# Notebook: a nanobody against a LysR family regulator

The target is a LysR family transcriptional regulator from *Finegoldia magna*.

Target sequence: MDLEKFRGEQMDISKLESFLVLADCKSFTKTAELRYLSQPAISKHIDSLEQELGVFLFDRNGKTVSLTIQGRHFIKYAESIVKIYQKSQELIRQI

Starting nanobody, numbered sequentially along the chain shown: QVQLQESGGGLVQPGGSLRLSCAASGDIVKYLNMGWYRQSPGKQRELVATIKSDGTTDHVYSVKGRFTISRENAKNAWYLQMNSLKPEDTGVYYCHAKYLTVINSWGQGTQVTVSS

Structure prediction before any mutation:
Amino acid sequence: MDLEKFRGEQMDISKLESFLVLADCKSFTKTAELRYLSQPAISKHIDSLEQELGVFLFDRNGKTVSLTIQGRHFIKYAESIVKIYQKSQELIRQI
Amino acid sequence: QVQLQESGGGLVQPGGSLRLSCAASGDIVKYLNMGWYRQSPGKQRELVATIKSDGTTDHVYSVKGRFTISRENAKNAWYLQMNSLKPEDTGVYYCHAKYLTVINSWGQGTQVTVSS
């Protein structure tokens, strides 16, 4: 029975937000500051997304952070998901 | 989430000056696009001025030459210097900070009243 493992690997908005900030600033330190999270928490968010998608989004080759081709393509989808989520909350609260 | 706190509002006579301050939680002002908005009684909140993370500023026409937005990264704050104040400038002034879709935060507002 892998229900709890399946739920623990699910994408969520917080992880997508960490991805978007890291993709923009290319720094785990800056991402942690902007997200009000620890660097290990940011790393866990990225690892979780990569496991769920089955691809690497970042190349952690030495001292620089760079996007893979999959990571560059994922930016627009992550942005759309976060925007739709925020929009839905705004609209529902106004009904 | 970033928390924003405005200060510096008050009552001033026409032609006077005020300096509004906005302090942010965390050492992150250097990354943010930031701005000031105002809301007069019975009207919608309107943009007054912006400062981008790269330092680029912009001001709406009605305040150009009178108001100046600036920031101080070392104090994790930004400011609105308001000179030659007019009764039309009366309202609640809000600071705003934005980073992508991830940060979109507002302060609580500070009252500015320009009256003789």

Every structure and every binding effect described here is a computed estimate, and only experiments could confirm any of them.

## CDR1 and CDR3 against the target's D24 and K30 to L34

The first step makes the replacement Y31N in CDR1 of the starting design. Y31 lies against the target's K30 and L34 and hydrogen-bonds to the target's E33. Y31N is worth a look, because it is predicted to impair binding to the target, so the starting design stays the best design so far. The model finds no reliable placement for N31. Asparagine is polar but much smaller than tyrosine and has no ring, which probably leaves K30 and L34 poorly covered.

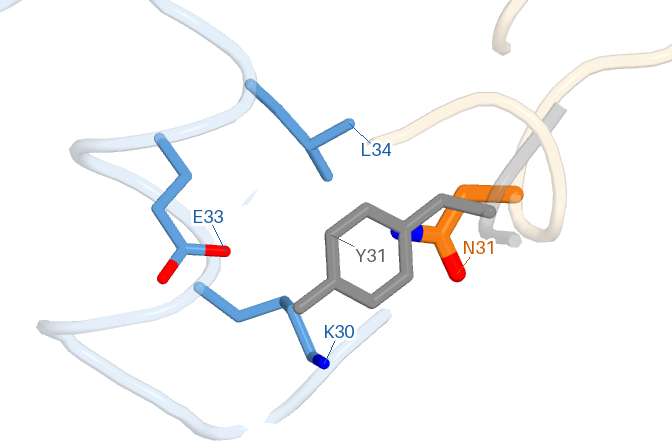
Close-up of Y31N, with the old side chain in gray, the new one in orange and the target's K30, E33 and L34 in blue. Here and below, any dashes link polar atoms that lie close in one sampled model; the description keeps to bonds found in a majority of the models.

The next step turns to CDR3 with Y99M. Y99 rests on the target's V21, D24 and L34 and hydrogen-bonds to D24. Y99M in the binder is expected to lower affinity for the target, and it is not kept. M99 has no dependable position in the model. Methionine is hydrophobic enough for V21 and L34, but it cannot replace tyrosine's hydroxyl beside the acidic D24, a likely part of the loss.

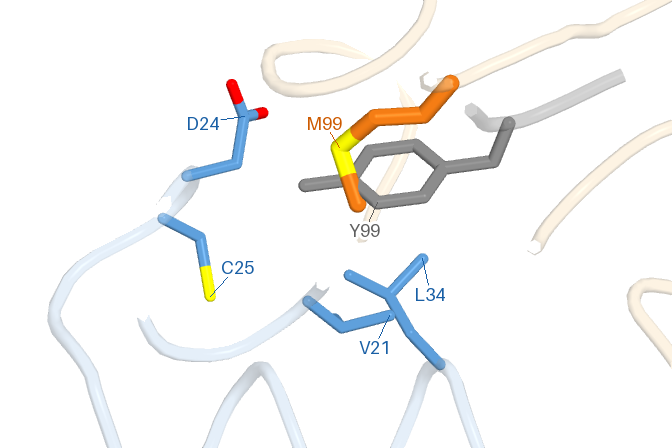
Close-up of Y99M beside the target's V21, D24, C25 and L34.

Back in CDR1, the replacement is Y31S, again removing the tyrosine that touches the target's K30 and L34 and bonds to E33. In the event of Y31S, affinity for the target will probably decrease, and the starting design remains the reference. S31 is not placed with any confidence. Serine keeps a hydroxyl but loses nearly all the bulk, so a hydroxyl alone seems not to be enough here.

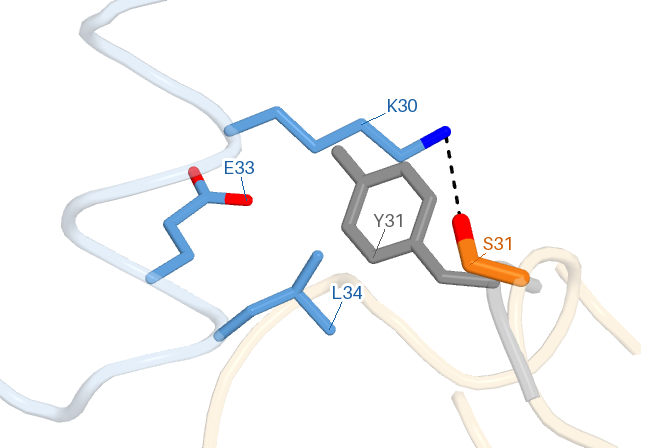
Close-up of Y31S beside the target's K30, E33 and L34.

Two replacements now come together, I28E in CDR1 and T101Y in CDR3. I28 packs against the target's E33, L34 and Y36. T101 touches the target's K83, and its backbone hydrogen-bonds to Q86. Once I28E and T101Y are introduced, the binder becomes, by prediction, a weaker binder, and neither is carried forward. Neither new side chain settles in the model. Glutamate would bring a negative charge close to the target's own E33, a plausible source of trouble, but the pair cannot show how much each replacement contributes.

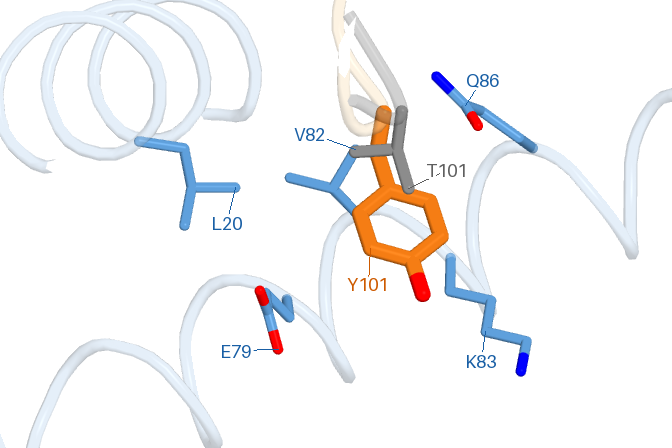
Close-up of T101Y beside the target's L20, E79, V82, K83 and Q86.

Y99F is a finer test of CDR3, since phenylalanine keeps the ring of Y99 and drops only the hydroxyl. The tyrosine it replaces packs on the target's V21, D24 and L34 and hydrogen-bonds to D24. Y99F is worth a look, because the prediction is that it impairs binding to the target; Y99 stays. F99 is left without a trustworthy pose. The likeliest reason is the missing hydroxyl, which leaves D24 without its hydrogen bond.

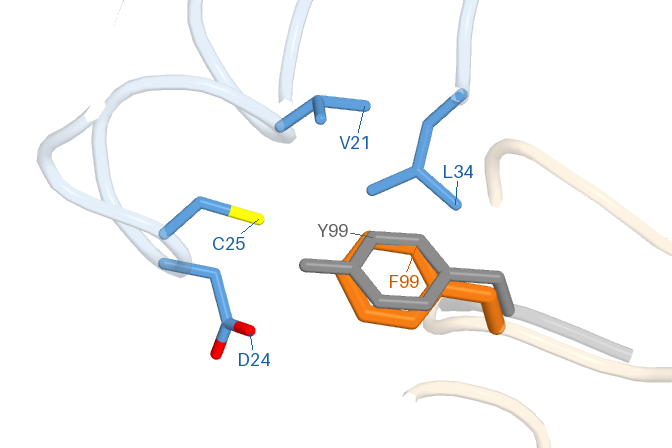
Close-up of Y99F beside the target's V21, D24, C25 and L34.

## CDR1 beside the target's E33, L34 and Y36

D27S replaces a CDR1 aspartate that only just reaches the target's E33. D27S in the binder is expected to leave affinity for the target about where it was, and the best design so far keeps D27. S27 is just as marginal, only grazing E33. A residue with so little contact probably has little to gain or lose, even when its negative charge is removed.

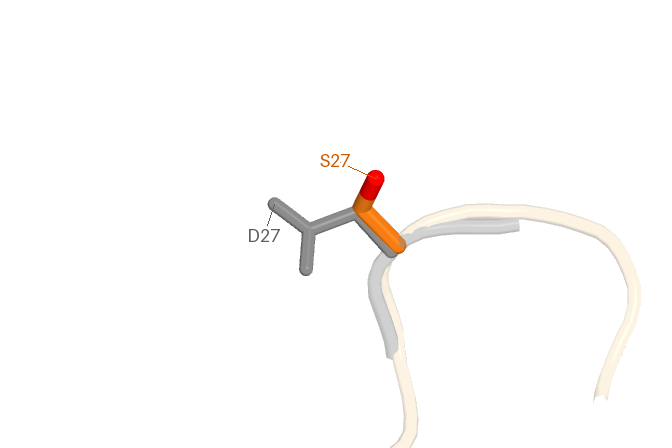
Close-up of D27S, where no target residue is close enough to be drawn.

Y31L returns to the tyrosine that packs on the target's K30 and L34 and hydrogen-bonds to E33. This time the new side chain is hydrophobic and of fair size. In the event of Y31L, affinity for the target will probably decrease, so Y31 is retained. L31 has no secure place in the model. Leucine could suit L34, but it has neither the ring nor the hydroxyl that tyrosine offers to K30 and E33, and that probably costs more.

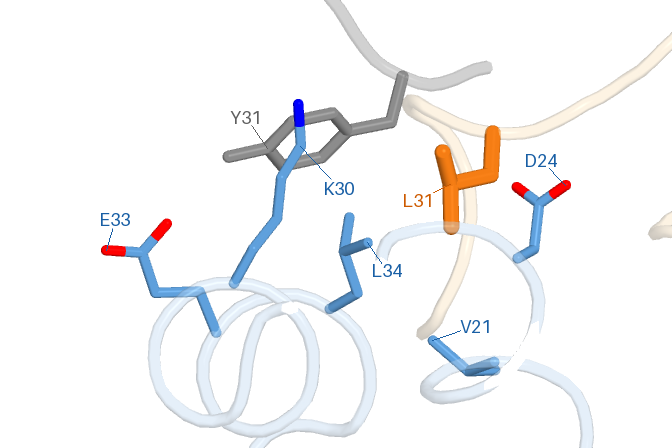
Close-up of Y31L beside the target's V21, D24, K30, E33 and L34.

I28M swaps one hydrophobic residue for another at the CDR1 position that packs on the target's E33, L34 and Y36. Once I28M is introduced, the binder becomes a weaker binder, according to the prediction, and I28 remains in place. The model cannot position M28 firmly. Methionine is longer, unbranched and more flexible than isoleucine, so it may hold less well against these residues.

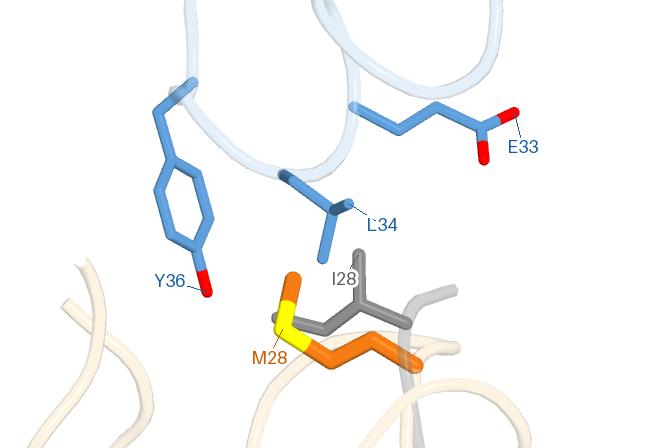
Close-up of I28M beside the target's E33, L34 and Y36.

## CDR3 residue 101 and the target's E79 to Q86

T101I changes the CDR3 threonine that touches the target's K83, while its backbone hydrogen-bonds to Q86. T101I is worth a look, because it is predicted to improve binding to the target. It is carried forward, and the best design so far now has I101. The new side chain packs on the target's L20, E79, V82 and K83, and the backbone bond to Q86 stays. Isoleucine is larger and more hydrophobic than threonine, which probably suits L20 and V82.

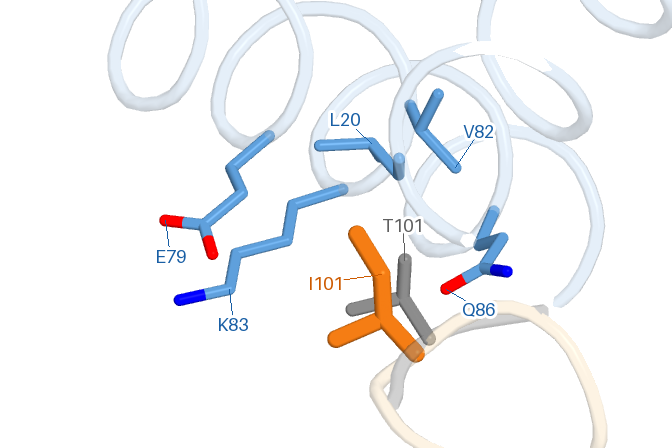
Close-up of T101I beside the target's L20, E79, V82, K83 and Q86.

## Both loops around the target's L34

L32M works on a CDR1 leucine that makes only slight contact with the target's L34. L32M in the binder is expected to lower affinity for the target, so L32 stays. M32 makes no lasting contact of its own. Elsewhere, the binder's S25 now packs on the target's Y36, V102 on L20 and I103 on L34, while I28 lets go of Y36. On balance that is more contact, not less, so the contacts do not explain the result.

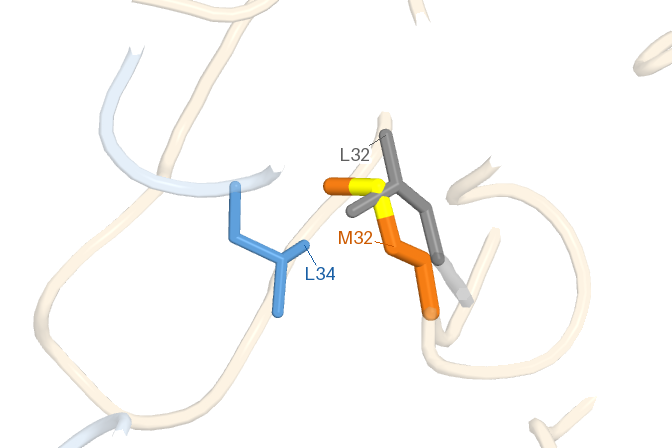
Close-up of L32M beside the target's L34.

K30H and Y99R are made together. The binder's K30, in CDR1, sits at the edge of reach of the target's E33. Y99, in CDR3, packs on the target's V21 and L34 and hydrogen-bonds to D24. In the event of K30H with Y99R, affinity for the target will probably decrease by a wide margin, and both original residues are kept. Neither H30 nor R99 is placed reliably. Arginine's positive charge could in principle attract D24, yet it is a poor match for hydrophobic V21 and L34. The two replacements are not separated here.

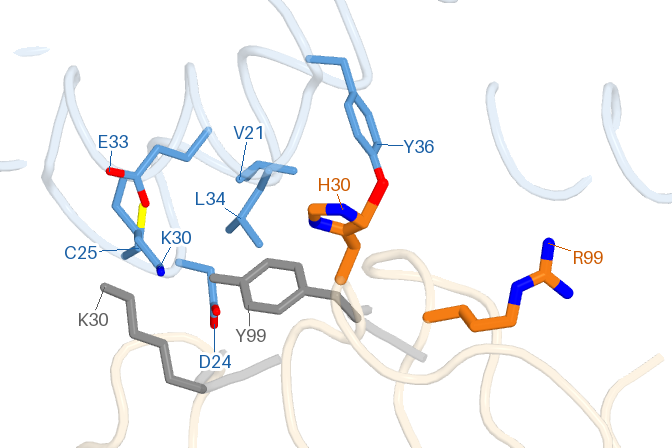
Close-up of K30H and Y99R beside the target's V21, D24, C25, K30, E33, L34 and Y36.

## The start of CDR1 and the target's Y36

G26W and I28V also come as a pair, both in CDR1. G26 comes only marginally near the target's Y36, while I28 packs on E33, L34 and Y36. Once G26W and I28V are introduced, the binder becomes a tighter binder, by prediction, and both are carried forward. W26 packs on Y36, and its side chain hydrogen-bonds to the backbone of E33. V28 keeps only L34. The binder's V2 and S25 lose their contacts with Y36, including S25's hydrogen bonds. Tryptophan's large aromatic surface probably makes up for this, though the pair leaves the share of each replacement open.

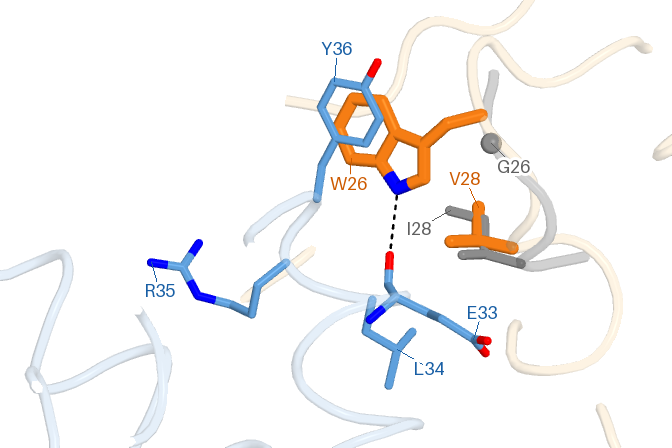
Close-up of G26W and I28V beside the target's E33, L34, R35 and Y36.

W26G and I101T undo two earlier gains at once, leaving V28 in place. W26 packs on the target's Y36 and bonds to the backbone of E33; I101 packs on L20, E79, V82 and K83, with its backbone bonded to Q86. W26G with I101T is worth a look, because it is predicted to impair binding to the target severely. W26 and I101 stay. G26 hardly meets Y36, and T101 keeps K83 and the Q86 bond. S25's backbone bonds to Y36 again and V28 packs on it, but D27 comes close to E33, and both are negative. The loss of hydrophobic surface at two positions is the likely cause, with the shares unresolved.

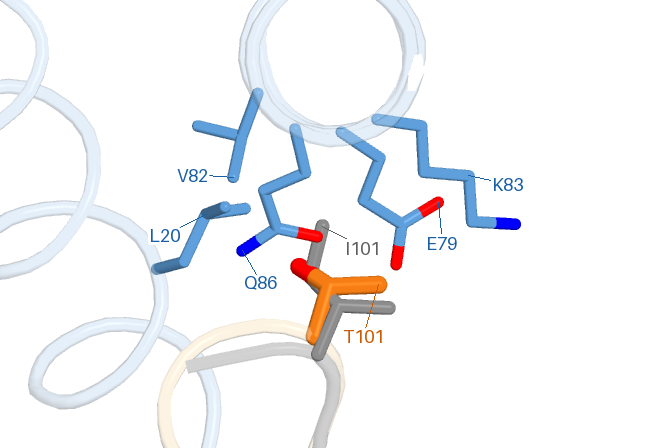
Close-up of I101T beside the target's L20, E79, V82, K83 and Q86.

## The CDR3 tip and the target's L20 to D24

L100I exchanges leucine for its isomer in CDR3, where L100 packs on the target's D24. L100I in the binder is expected to raise affinity for the target, and I100 joins the best design so far. I100 packs on L20 and V21 as well as D24, and the neighboring Y99 gains packing on D24. The size and polarity are essentially unchanged, so the branched shape of isoleucine probably fits better beside L20 and V21.

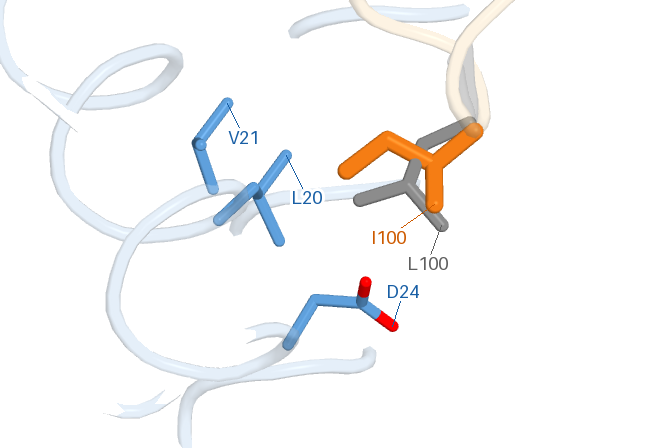
Close-up of L100I beside the target's L20, V21 and D24.

Y31M and Y99H replace both tyrosines together. Y31 packs on the target's K30, E33 and L34 and hydrogen-bonds to E33; Y99 packs on V21, D24 and L34 and hydrogen-bonds to D24. In the event of Y31M with Y99H, affinity for the target will probably decrease sharply, so both tyrosines remain. Neither M31 nor H99 finds a convincing position. Methionine lacks the ring and hydroxyl, and histidine is smaller and more polar than tyrosine. Either change could be harmful, and this step cannot divide the blame.

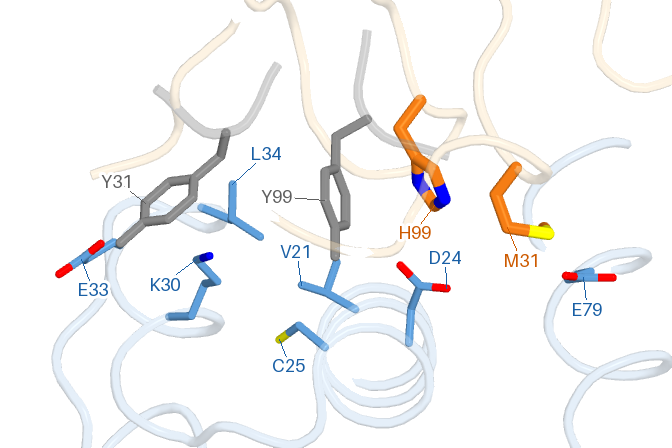
Close-up of Y31M and Y99H beside the target's V21, D24, C25, K30, E33, L34 and E79.

I101Y places a larger, aromatic side chain where I101 packs on the target's L20, E79, V82 and K83 and its backbone bonds to Q86. Once I101Y is introduced, the binder becomes a much weaker binder, by prediction, and I101 is kept. Y101 still touches E79 and K83, gains a hydrogen bond to K83 and keeps the backbone bond to Q86, but its packing on L20 and V82 is gone. That lost hydrophobic contact probably outweighs the new bond.

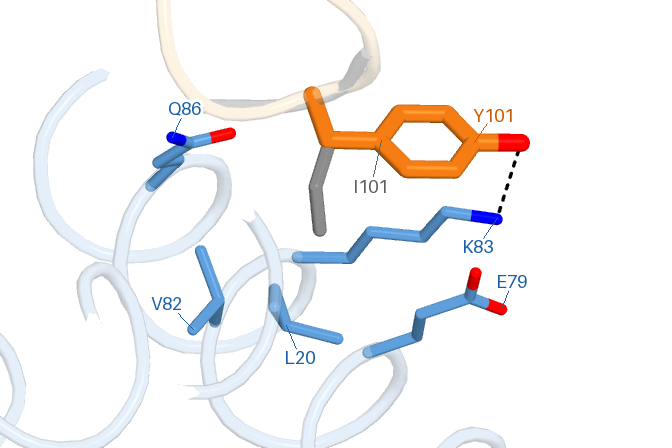
Close-up of I101Y beside the target's L20, E79, V82, K83 and Q86.

## The best design overall

The overall best is the design reached with L100I. It differs from the start by G26W, I28V, L100I and T101I, and is predicted to bind far more tightly, through an interface modelled with moderate confidence.

Final nanobody sequence: QVQLQESGGGLVQPGGSLRLSCAASWDVVKYLNMGWYRQSPGKQRELVATIKSDGTTDHVYSVKGRFTISRENAKNAWYLQMNSLKPEDTGVYYCHAKYIIVINSWGQGTQVTVSS

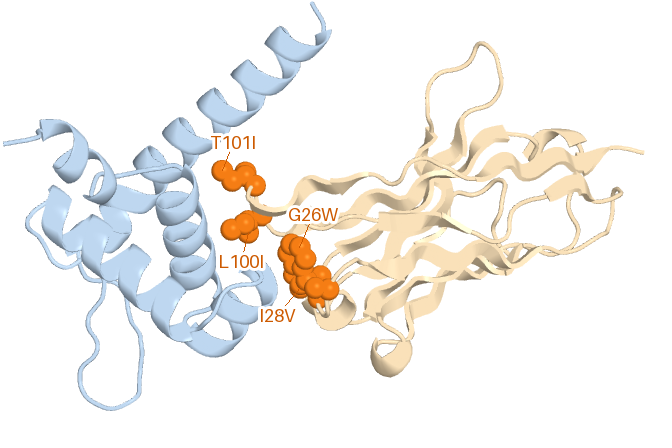
The whole final complex, with the target in pale blue, the binder in pale orange and the side chains that differ from the start as orange spheres.

## What this target wants from a binder

The predictions favor tyrosine at binder positions 31 and 99. Each offers a ring for packing and a hydroxyl near an acidic target residue, E33 for Y31 and D24 for Y99. Every substitute tried at either position is predicted to do worse, including phenylalanine at 99, which keeps the ring.

At 101, they favor isoleucine, which reaches the target's L20 and V82. Threonine covers less, and tyrosine loses those two contacts even though the backbone bond to Q86 remains. At 100, isoleucine is favored over leucine beside L20 and V21.

At 28, a compact, branched hydrophobic residue looks best. Methionine is predicted to be worse, and glutamate fared badly alongside T101Y. Valine did well only together with W26, so its own merit is unsettled. The same doubt applies to tryptophan at 26, though its packing on Y36 makes it a reasonable choice.

Position 27 seems tolerant of serine, while L32 is best left alone for reasons the contacts do not show. V102, which packs on the target's E17 and V21, was never replaced. What the predictions advise against is shrinking the tyrosines, removing their hydroxyls, or trading hydrophobic contact at 101 for an extra polar one.